Edits to an antibody Fv against an Algoriphagus DUF4258 protein

The target is a DUF4258 domain-containing protein from Algoriphagus, and the sequence used may represent one domain of it. The binder is an antibody Fv with a heavy chain (HC) and a light chain (LC). All structures and binding effects described here are computed predictions, not measurements.

Target sequence: MNQKAFEKIRKIAFNALEPVDRESLTESWEDAVVKESENQFLVTFKTFEDLIKGPLTVLIDKKTKEVLMIQPRG

Starting design: VH: EVQLVESGGGLVQPGGSLRLSCAASGFTLSKYEMHWVRQAPGKGLEWVAYITATGRTTSYADSVKGRFTISADTSKNTAYLQMNSLRAEDTAVYYCAREDSRYYGALDYWGQGTLVTVSS VL: DIQMTQSPSSLSASVGDRVTITCRASQSINNDLAWYQQKPGKAPKLLIYSASRLQSGVPSRFSGSRSGTDFTLTISSLQPEDFATYYCQQSFDLIYTFGQGTKVEIK

Predicted complex (target, then binder):
């Protein structure tokens, strides 16, 4: 899937990560997958901990672009 | 020790071109986003452009979009700013700066700047 | 673009004074705000990142805070070396912008 249109949303999500989570990324933030729900963007990053903790996902409000939360991981 | 050294500034006529270089040492560009920020004489700071560590994403201020191109050469550990169609309002000291991912978009190291003067 | 309205544009203060500088963002920018100090003829120096986090090596008299889209830099007790120009900078998305600057001068 071409996700070029969501570059700003990926950057906003990446900016919300703590340093330890940023260091766990196995790909550039530019590769994060953006999905839309009714009122939110869900931005998922791949990490080397995914098999143990599950994916790293940041929720962003569509209207305000505020970061709502980082989803709890297992 | 982290250092950033700008070069390539000088006097140029309106409509001319210049290429600025930002030579980095003490770190590798592959882990950092690089920025250009300018300051006209007696004026405030104006962000100009940045390039991601991968080189895949670039972003520009509206005032320079279409005229300036940021690039990086990781084999030379150097970032560049190609400035075309220069105008008098582009006269400024040009700084390169590094964004460390741990600092949430903040620019933690800056060069000393290089002066670009656009005048007839 | 996100505009950063910085105030005041200048102020005069004495050593020992509490100094407060504000920036207002034209929209929500989360905590993506940094503060810089610049002295004449020198490059800016990072003071505060992520709205309130103190950069290593910066004296603890500097602090930053956020209330919604309003951001504040405070110098709790002004020192002689703090006479400089201060800038805020937002990094919310792909476009970065600086405030116009606040010059802090000796009274």
């Amino acid at each position: 899937m071409n996700q070029k249109a969501f570059e700003k949303i990926r950057k906003i999500a990446f900016n919300a990560l703590e340093p330890v989570d940023r260091e766990s990324l196995t790909e550039s933030w530019e590769d994060a997958v953006v999905k839309e729900s009714e009122n939110q963007f869900l931005v998922t990053f791949k990490t080397f901990e995914d098999l143990i903790k599950g994916p790293l996902t940041v929720l962003i409000d569509k209207k305000t672009k505020e970061v709502l939360m980082i989803q709890p991981r297992g | 020790e982290v250092q950033l050294v700008e070069s390539g500034g000088g006097l140029v006529q309106p409509g001319g071109s210049l290429r600025l270089s930002c030579a980095a040492s003490g770190f590798t560009l592959s882990k950092y986003e690089m920025h250009w920020v300018r300051q006209a004489p007696g004026k405030g700071l104006e962000w100009v452009a940045y390039i991601t560590a991968t080189g895949r994403t670039t972003s520009y201020a509206d005032s320079v979009k279409g005229r300036f191109t940021i690039s990086a050469d990781t084999s030379k550990n150097t970032a560049y700013l190609q400035m075309n169609s220069l105008r008098a309002e582009d006269t400024a000291v040009y700084y390169c700066a590094r964004e460390d991912s741990r600092y949430y978009g903040a620019l933690d190291y800056w060069g000393q700047g290089t002066l670009v003067t656009v005048s007839s | 673009d996100i505009q950063m309205t910085q105030s005041p544009s200048s102020l005069s203060a004495s050593v020992g004074d509490r100094v407060t500088i504000t920036c207002r963002a034209s929209q929500s920018i989360n905590n993506d705000l940094a503060w810089y100090q610049q002295k004449p003829g020198k490059a800016p120096k990072l003071l505060i990142y992520s709205a309130s986090r103190l950069q290593s090596g910066v004296p603890s008299r500097f602090s930053g805070s956020r209330s919604g889209t309003d951001f504040t830099l405070t110098i709790s007790s002004l020192q002689p070396e703090d006479f400089a120009t201060y800038y805020c900078q937002q990094s919310f998305d792909l476009i970065y912008t600086f405030g116009q600057g606040t010059k802090v001068e000796i009274k």

Numbering is sequential along each chain. Binder residues carry HC or LC, and residues without a prefix belong to the target. The site is largely helical and rich in charge. It includes the stretch from E7 to R22, a patch at W29, E30 and D31, and a loop from T64 to V67. Each variant is built on, and compared with, the best design so far, called the working design.

Variant 1. LC S28K changes a CDR-L1 serine that rests against E66 and hydrogen-bonds to it. The edit is predicted to neither help nor hurt binding, and is not kept. The lysine forms a salt bridge with E66, which may be worth little more than the original hydrogen bond once the cost of restraining a long side chain is paid.

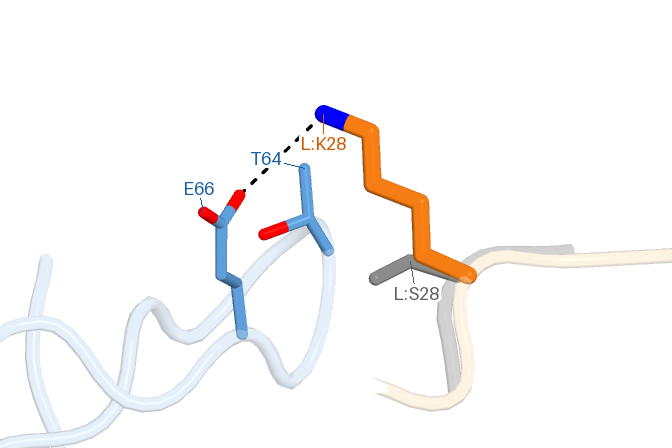
LC S28K beside target T64 and E66, with the old side chain in gray, the new one in orange and target residues in blue. Each close-up shows one of several predicted models, with close polar atoms joined by dashes; some don't hold up in repeat predictions, and the text doesn't count them.

Variant 2. LC D32L replaces a CDR-L1 aspartate lying against N15. When it is introduced into the working design, predicted binding is weakened, and the aspartate stays. Leucine still meets N15, but the hydrogen bond from the LC F92 backbone to N15 disappears, as does the contact of LC D93 with I12. A bulky nonpolar group here may disturb the neighboring CDR-L3, at a cost that a new salt bridge from LC D93 to K8 does not repay.

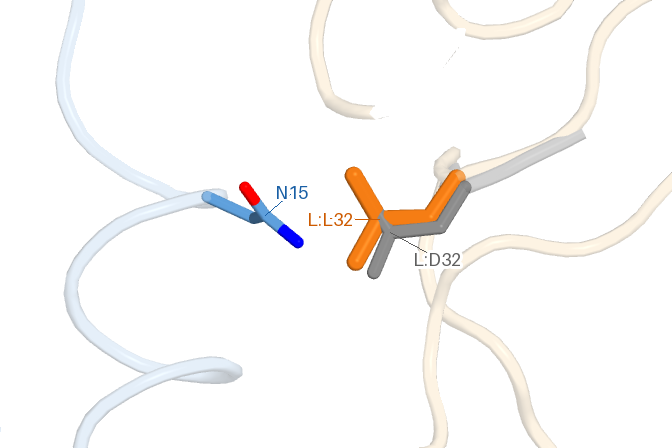
LC D32L with target N15.

Variant 3. LC F92L alters a CDR-L3 residue whose ring touches I12 and K65 and whose backbone hydrogen-bonds to N15. The modeled complex suggests tighter binding, and the edit enters the working design. Leucine gives up K65 but keeps I12 and N15. Elsewhere, LC N30 reaches V67 and HC Y104 reaches P19, while HC R56 loses its salt bridge to E30. The smaller side chain may let the surrounding loops settle more favorably in this background.

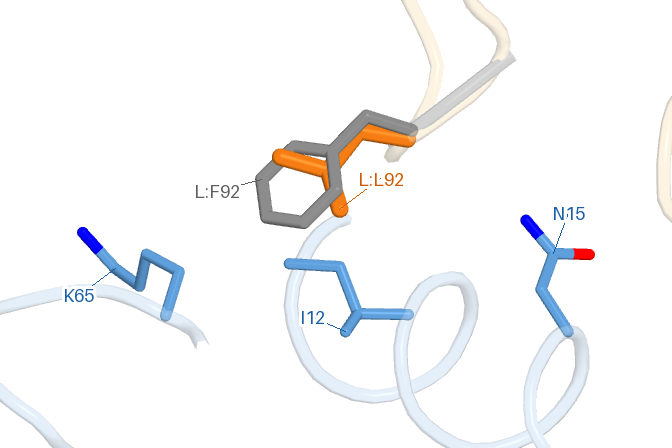
LC F92L with target I12, N15 and K65.

Variant 4. LC L94Q replaces a CDR-L3 leucine nestled against E7, K8 and K11. Predicted binding deteriorates sharply, and the leucine is retained. Glutamine keeps these neighbors and adds hydrogen bonds to E7 and the K8 backbone. Although the target residues are charged, their hydrocarbon stems probably offer a nonpolar surface that suits leucine better than an amide, which must shed water to bind.

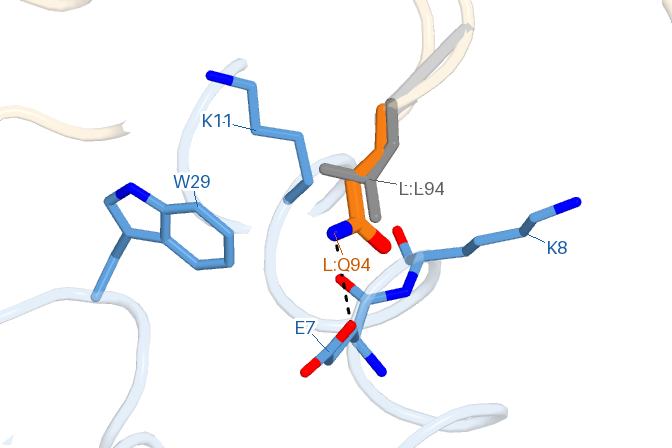
LC L94Q with target E7, K8, K11 and W29.

Variant 5. HC T52S removes a methyl group from a CDR-H2 threonine that contacts W29 and E30 and hydrogen-bonds to E30. The edit is predicted to help binding and is carried forward. Serine preserves the hydrogen bond, while HC T57 and LC L94 now meet W29 and HC Y50 meets K11. Losing the methyl plausibly lets these neighbors approach the target.

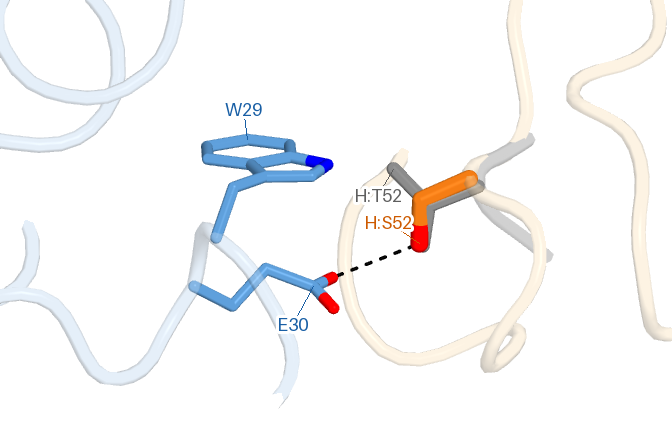
HC T52S with target W29 and E30.

Variant 6. HC S52R/LC I95R replaces the serine bonded to E30 and a CDR-L3 isoleucine that only grazes K8. With both introduced, predicted binding is greatly weakened, and neither is kept. HC R52 lies against W29 and forms a salt bridge with E30, but HC T54 loses its hydrogen bond to E30. LC R95 brings a positive charge close to K8, and LC L94 loses contact with that lysine. Crowding and repulsion are both plausible, and their effects cannot be separated.

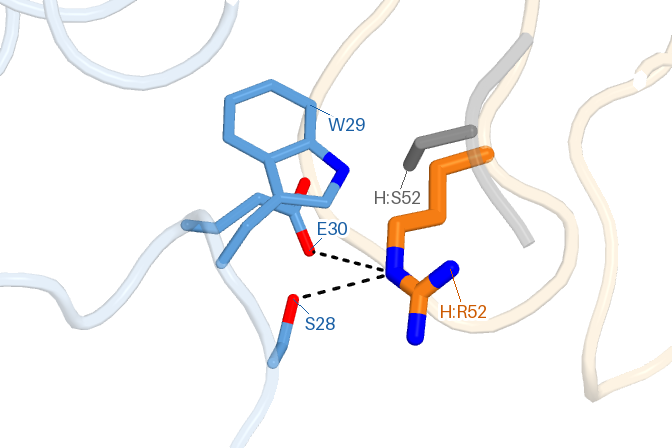
HC S52R with target S28, W29 and E30.

Variant 7. HC S52N changes the same E30-bonded serine on its own. The model suggests looser binding, so serine remains. Asparagine also hydrogen-bonds to E30, and HC R56 regains its salt bridge there, so the contacts do not explain the decline. The results with threonine, asparagine and arginine are all consistent with a preference for a very small polar side chain.

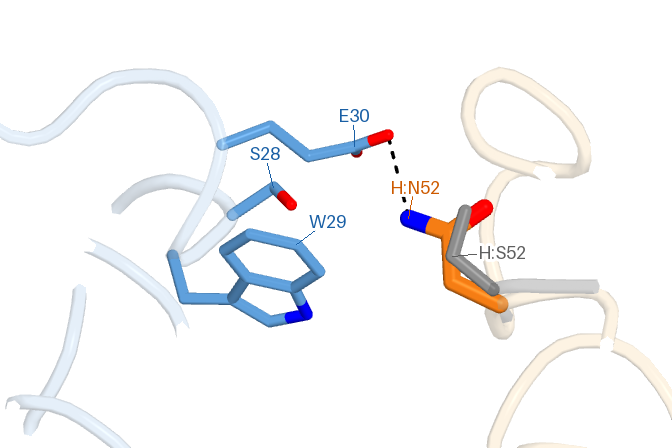
HC S52N with target S28, W29 and E30.

Variant 8. HC Y104F removes the hydroxyl from a CDR-H3 tyrosine that hydrogen-bonds to E18 and leans on R22. Predicted binding persists essentially unchanged, and the edit is not adopted. Phenylalanine lies against E18, P19 and R22, suggesting that the hydrogen bond is dispensable or offset by this packing.

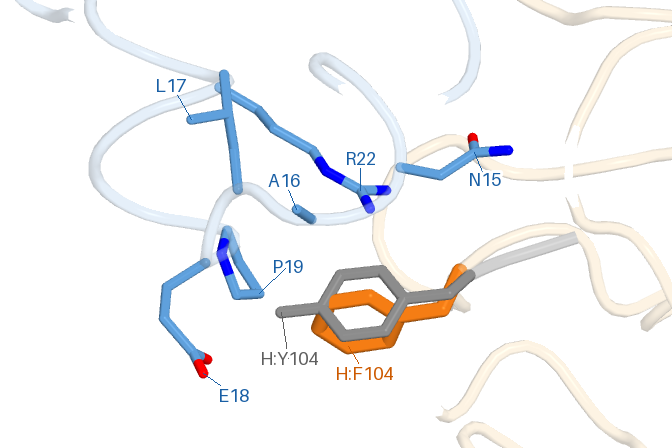
HC Y104F with the target stretch from N15 to P19 and R22.

Variant 9. HC Y50T/HC T57I changes a CDR-H2 tyrosine resting on K11 and a threonine that touches W29 and hydrogen-bonds to E30 through backbone and side chain. The pair is predicted to hurt binding and is discarded. HC T50 makes no lasting target contact, while HC I57 touches E7, W29 and E30 without the hydrogen bonds. Either the lost cover over K11 or the lost polar pairing with E30 could be responsible.

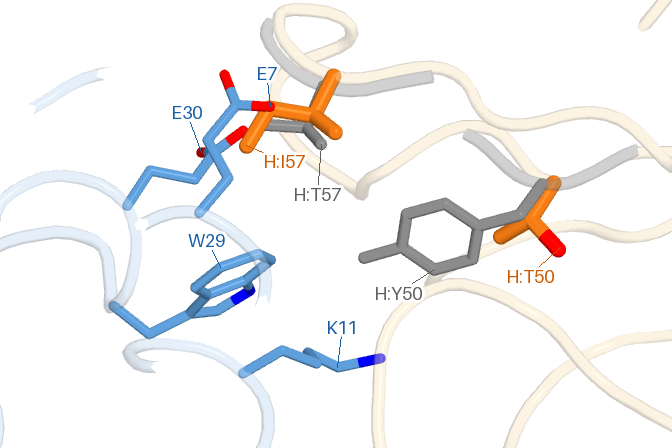
HC Y50T/HC T57I with target E7, K11, W29 and E30.

Variant 10. HC T57F/HC S101A replaces that same threonine and a CDR-H3 serine whose backbone bonds to R22. When the pair is introduced, predicted binding is much weaker, and the working design stands. HC A101 keeps the backbone bond and touches F14. HC F57 contacts E7 and E30 but loses W29 and the hydrogen bonds, while HC E33 ends up near the like-charged E30. Together with variant 9, this suggests that E30 prefers a polar partner at HC 57, although neither variant isolates that position.

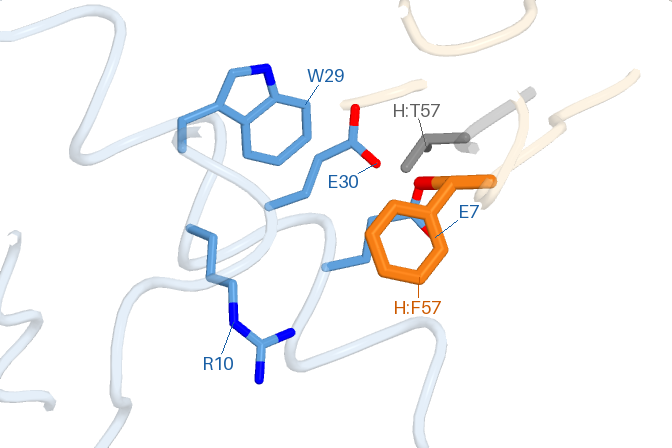
HC T57F with target E7, R10, W29 and E30.

Variant 11. HC E99R/LC I95P reverses the charge of a CDR-H3 glutamate salt-bridged to K11 and replaces the isoleucine at the fringe of K8. The modeled complex suggests far looser binding, and both edits are dropped. HC R99 hydrogen-bonds to N15 but sits near the positive K11, and LC P95 has no stable target contact. Turning attraction into repulsion is a likely cause, though proline may also reshape CDR-L3.

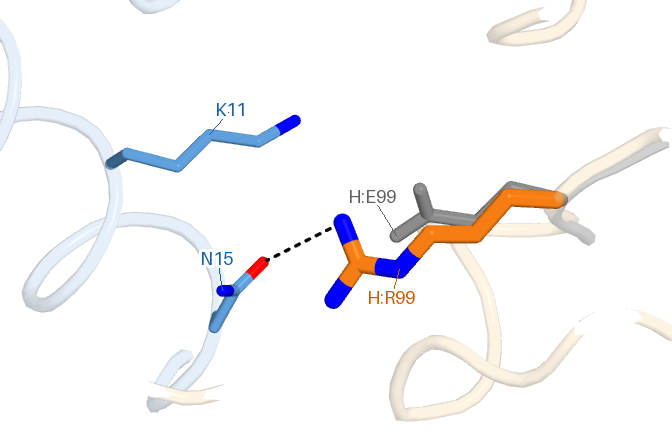
HC E99R with target K11 and N15.

Variant 12. LC N30G removes a CDR-L1 side chain from a position that contacts V67 and hydrogen-bonds to its backbone. Predicted binding deteriorates markedly, so asparagine is kept. Glycine makes no persistent contact with the target, and LC Y96 also loses its hydrogen bond to K11. The asparagine probably anchors CDR-L1 to the target loop, and glycine may add unwanted flexibility.

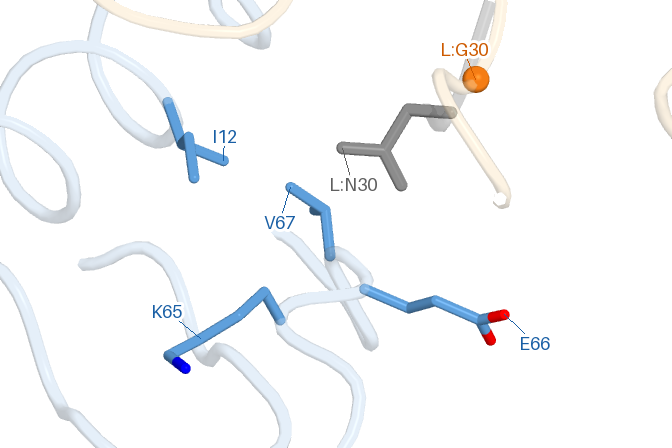
LC N30G with target I12, K65, E66 and V67.

Variant 13. LC S28G/LC D93S changes the serine bonded to E66 and a CDR-L3 aspartate lying against K8 and I12. The combination is predicted to hurt binding and is set aside. LC G28 only brushes T64 and E66, while LC S93 keeps I12 and bonds to the K8 backbone. The cost may come from leaving E66 without this partner, removing a negative charge near K8, or both.

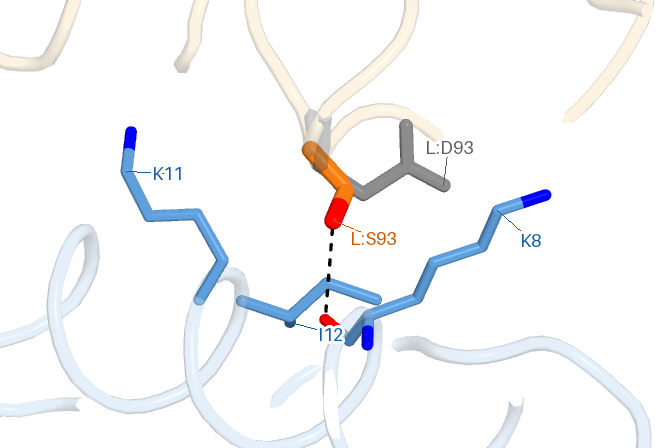
LC D93S with target K8, K11 and I12.

Variant 14. LC S28N/LC S91T again replaces the serine at E66, along with a CDR-L3 serine whose backbone bonds to N15. With these edits, predicted binding is weakened, and neither is carried forward. LC T91 preserves the backbone bond, but LC N28 touches E66 without hydrogen-bonding. A need for a polar bond to E66 would fit the serine, lysine, glycine and asparagine results, although the accompanying edits leave this uncertain.

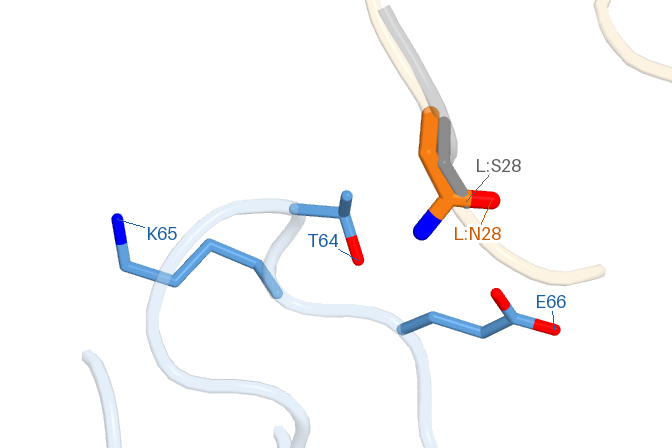
LC S28N with target T64, K65 and E66.

Variant 15. HC Y104I replaces the tyrosine that bonds to E18 and touches R22. The model suggests no real change in binding, and tyrosine stays. Isoleucine lies against F14, N15 and R22. As phenylalanine is also tolerated, this position appears to need neither a hydroxyl nor a ring.

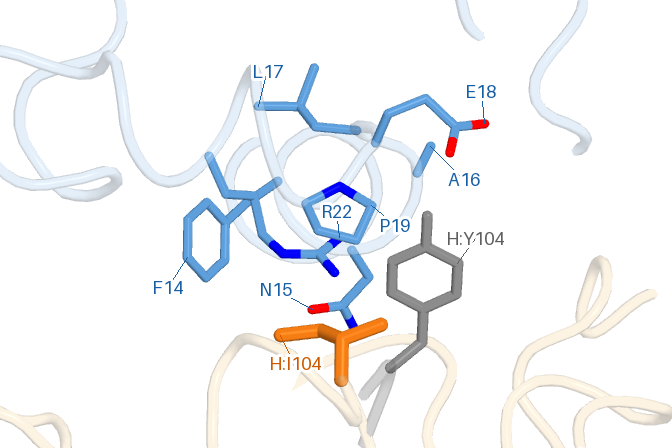
HC Y104I with the target stretch from F14 to P19 and R22.

Variant 16. HC S101Q/LC D32G changes the serine whose backbone bonds to R22 and the aspartate that now only skims N15. Predicted binding improves, and both edits join the working design. HC Q101 merely brushes P19 and R22, and LC G32 has no regular target contact. However, HC Y103 now meets A16 and E18, and HC T57 meets E7, while some contacts with W29 and R22 are lost. The benefit seems indirect, perhaps a repositioning of CDR-H3, and cannot be assigned to either edit. Making room at LC 32 would be consistent with the poorer prediction for leucine there.

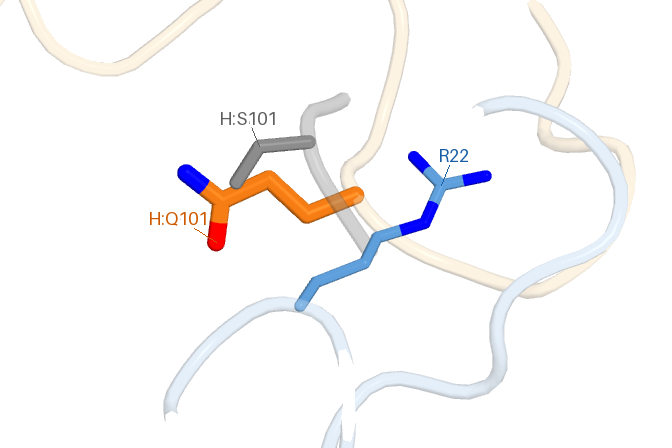
HC S101Q with target R22.

Variant 17. LC L92F restores the original ring in place of the leucine that touches I12 and bonds through its backbone to N15. The reversal is predicted to neither help nor hurt binding, so leucine remains. Phenylalanine keeps those contacts and regains K65, while LC L94 loses K8. The advantage of leucine in variant 3 therefore seems to depend on the surrounding residues.

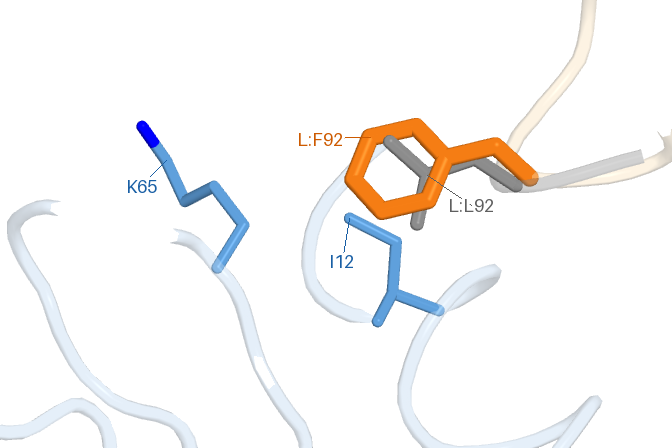
LC L92F with target I12 and K65.

Variant 18. LC Y96F removes the hydroxyl from a CDR-L3 tyrosine that hydrogen-bonds to K11. When it is introduced, predicted binding is left essentially unchanged, and the edit is not kept. Phenylalanine has no steady contact with the target, while HC E33 regains a hydrogen bond to W29. The tyrosine's bond probably adds little, perhaps because K11 also pairs with HC E33.

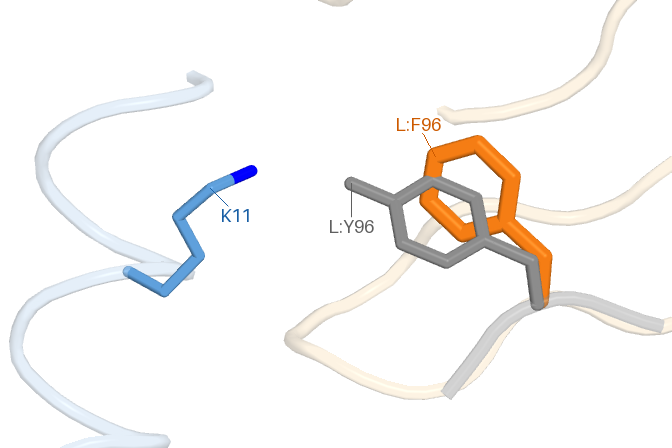
LC Y96F with target K11.

The best design overall is variant 16, which carries HC T52S/HC S101Q/LC D32G/LC F92L. It is predicted to bind far better than the starting design, and its interface is modeled with confidence.

Final design: VH: EVQLVESGGGLVQPGGSLRLSCAASGFTLSKYEMHWVRQAPGKGLEWVAYISATGRTTSYADSVKGRFTISADTSKNTAYLQMNSLRAEDTAVYYCAREDQRYYGALDYWGQGTLVTVSS VL: DIQMTQSPSSLSASVGDRVTITCRASQSINNGLAWYQQKPGKAPKLLIYSASRLQSGVPSRFSGSRSGTDFTLTISSLQPEDFATYYCQQSLDLIYTFGQGTKVEIK

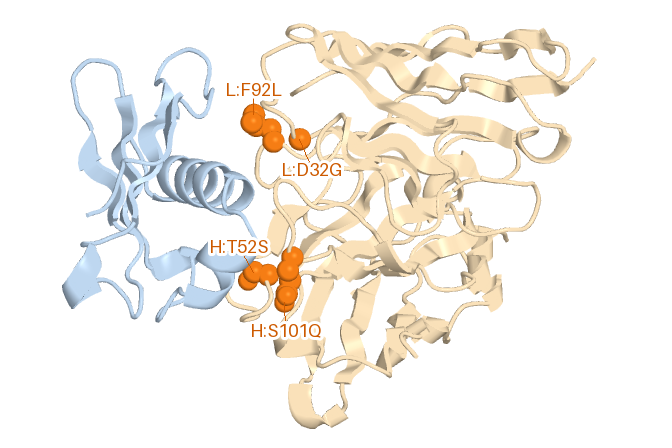
The whole final complex, with the target in pale blue, the binder in pale orange and side chains that differ from the start as orange spheres.

Against this target, the predictions favor a mix of nonpolar packing and compact polar contacts. Along the main helix, they favor leucine at LC 94 against E7, K8 and K11, and leucine or phenylalanine at LC 92 against I12. In the final model, K11 pairs with acidic HC E33 and lies against HC Y50, while the backbones of LC 91, LC 92 and HC 104 hold N15. Around E30, the preferred arrangement is serine at HC 52 with hydroxyls at HC 54 and 57, and HC R56 pairs with nearby D31. At the target loop, the predictions favor asparagine at LC 30 and serine or lysine at LC 28. Salt bridges from LC R53 to E18 and LC R66 to E66 complete the modeled interface but are untested by edits.

HC 104 tolerates other large nonpolar residues, and the LC 96 hydroxyl appears optional. Glycine at LC 32 and glutamine at HC 101 are supported only as a pair. The predictions argue against glutamine at LC 94, glycine at LC 30, leucine at LC 32 and larger side chains at HC 52. With less certainty, because the evidence comes from paired edits, they also disfavor nonpolar residues at HC 57 and positive charges beside K8 or K11.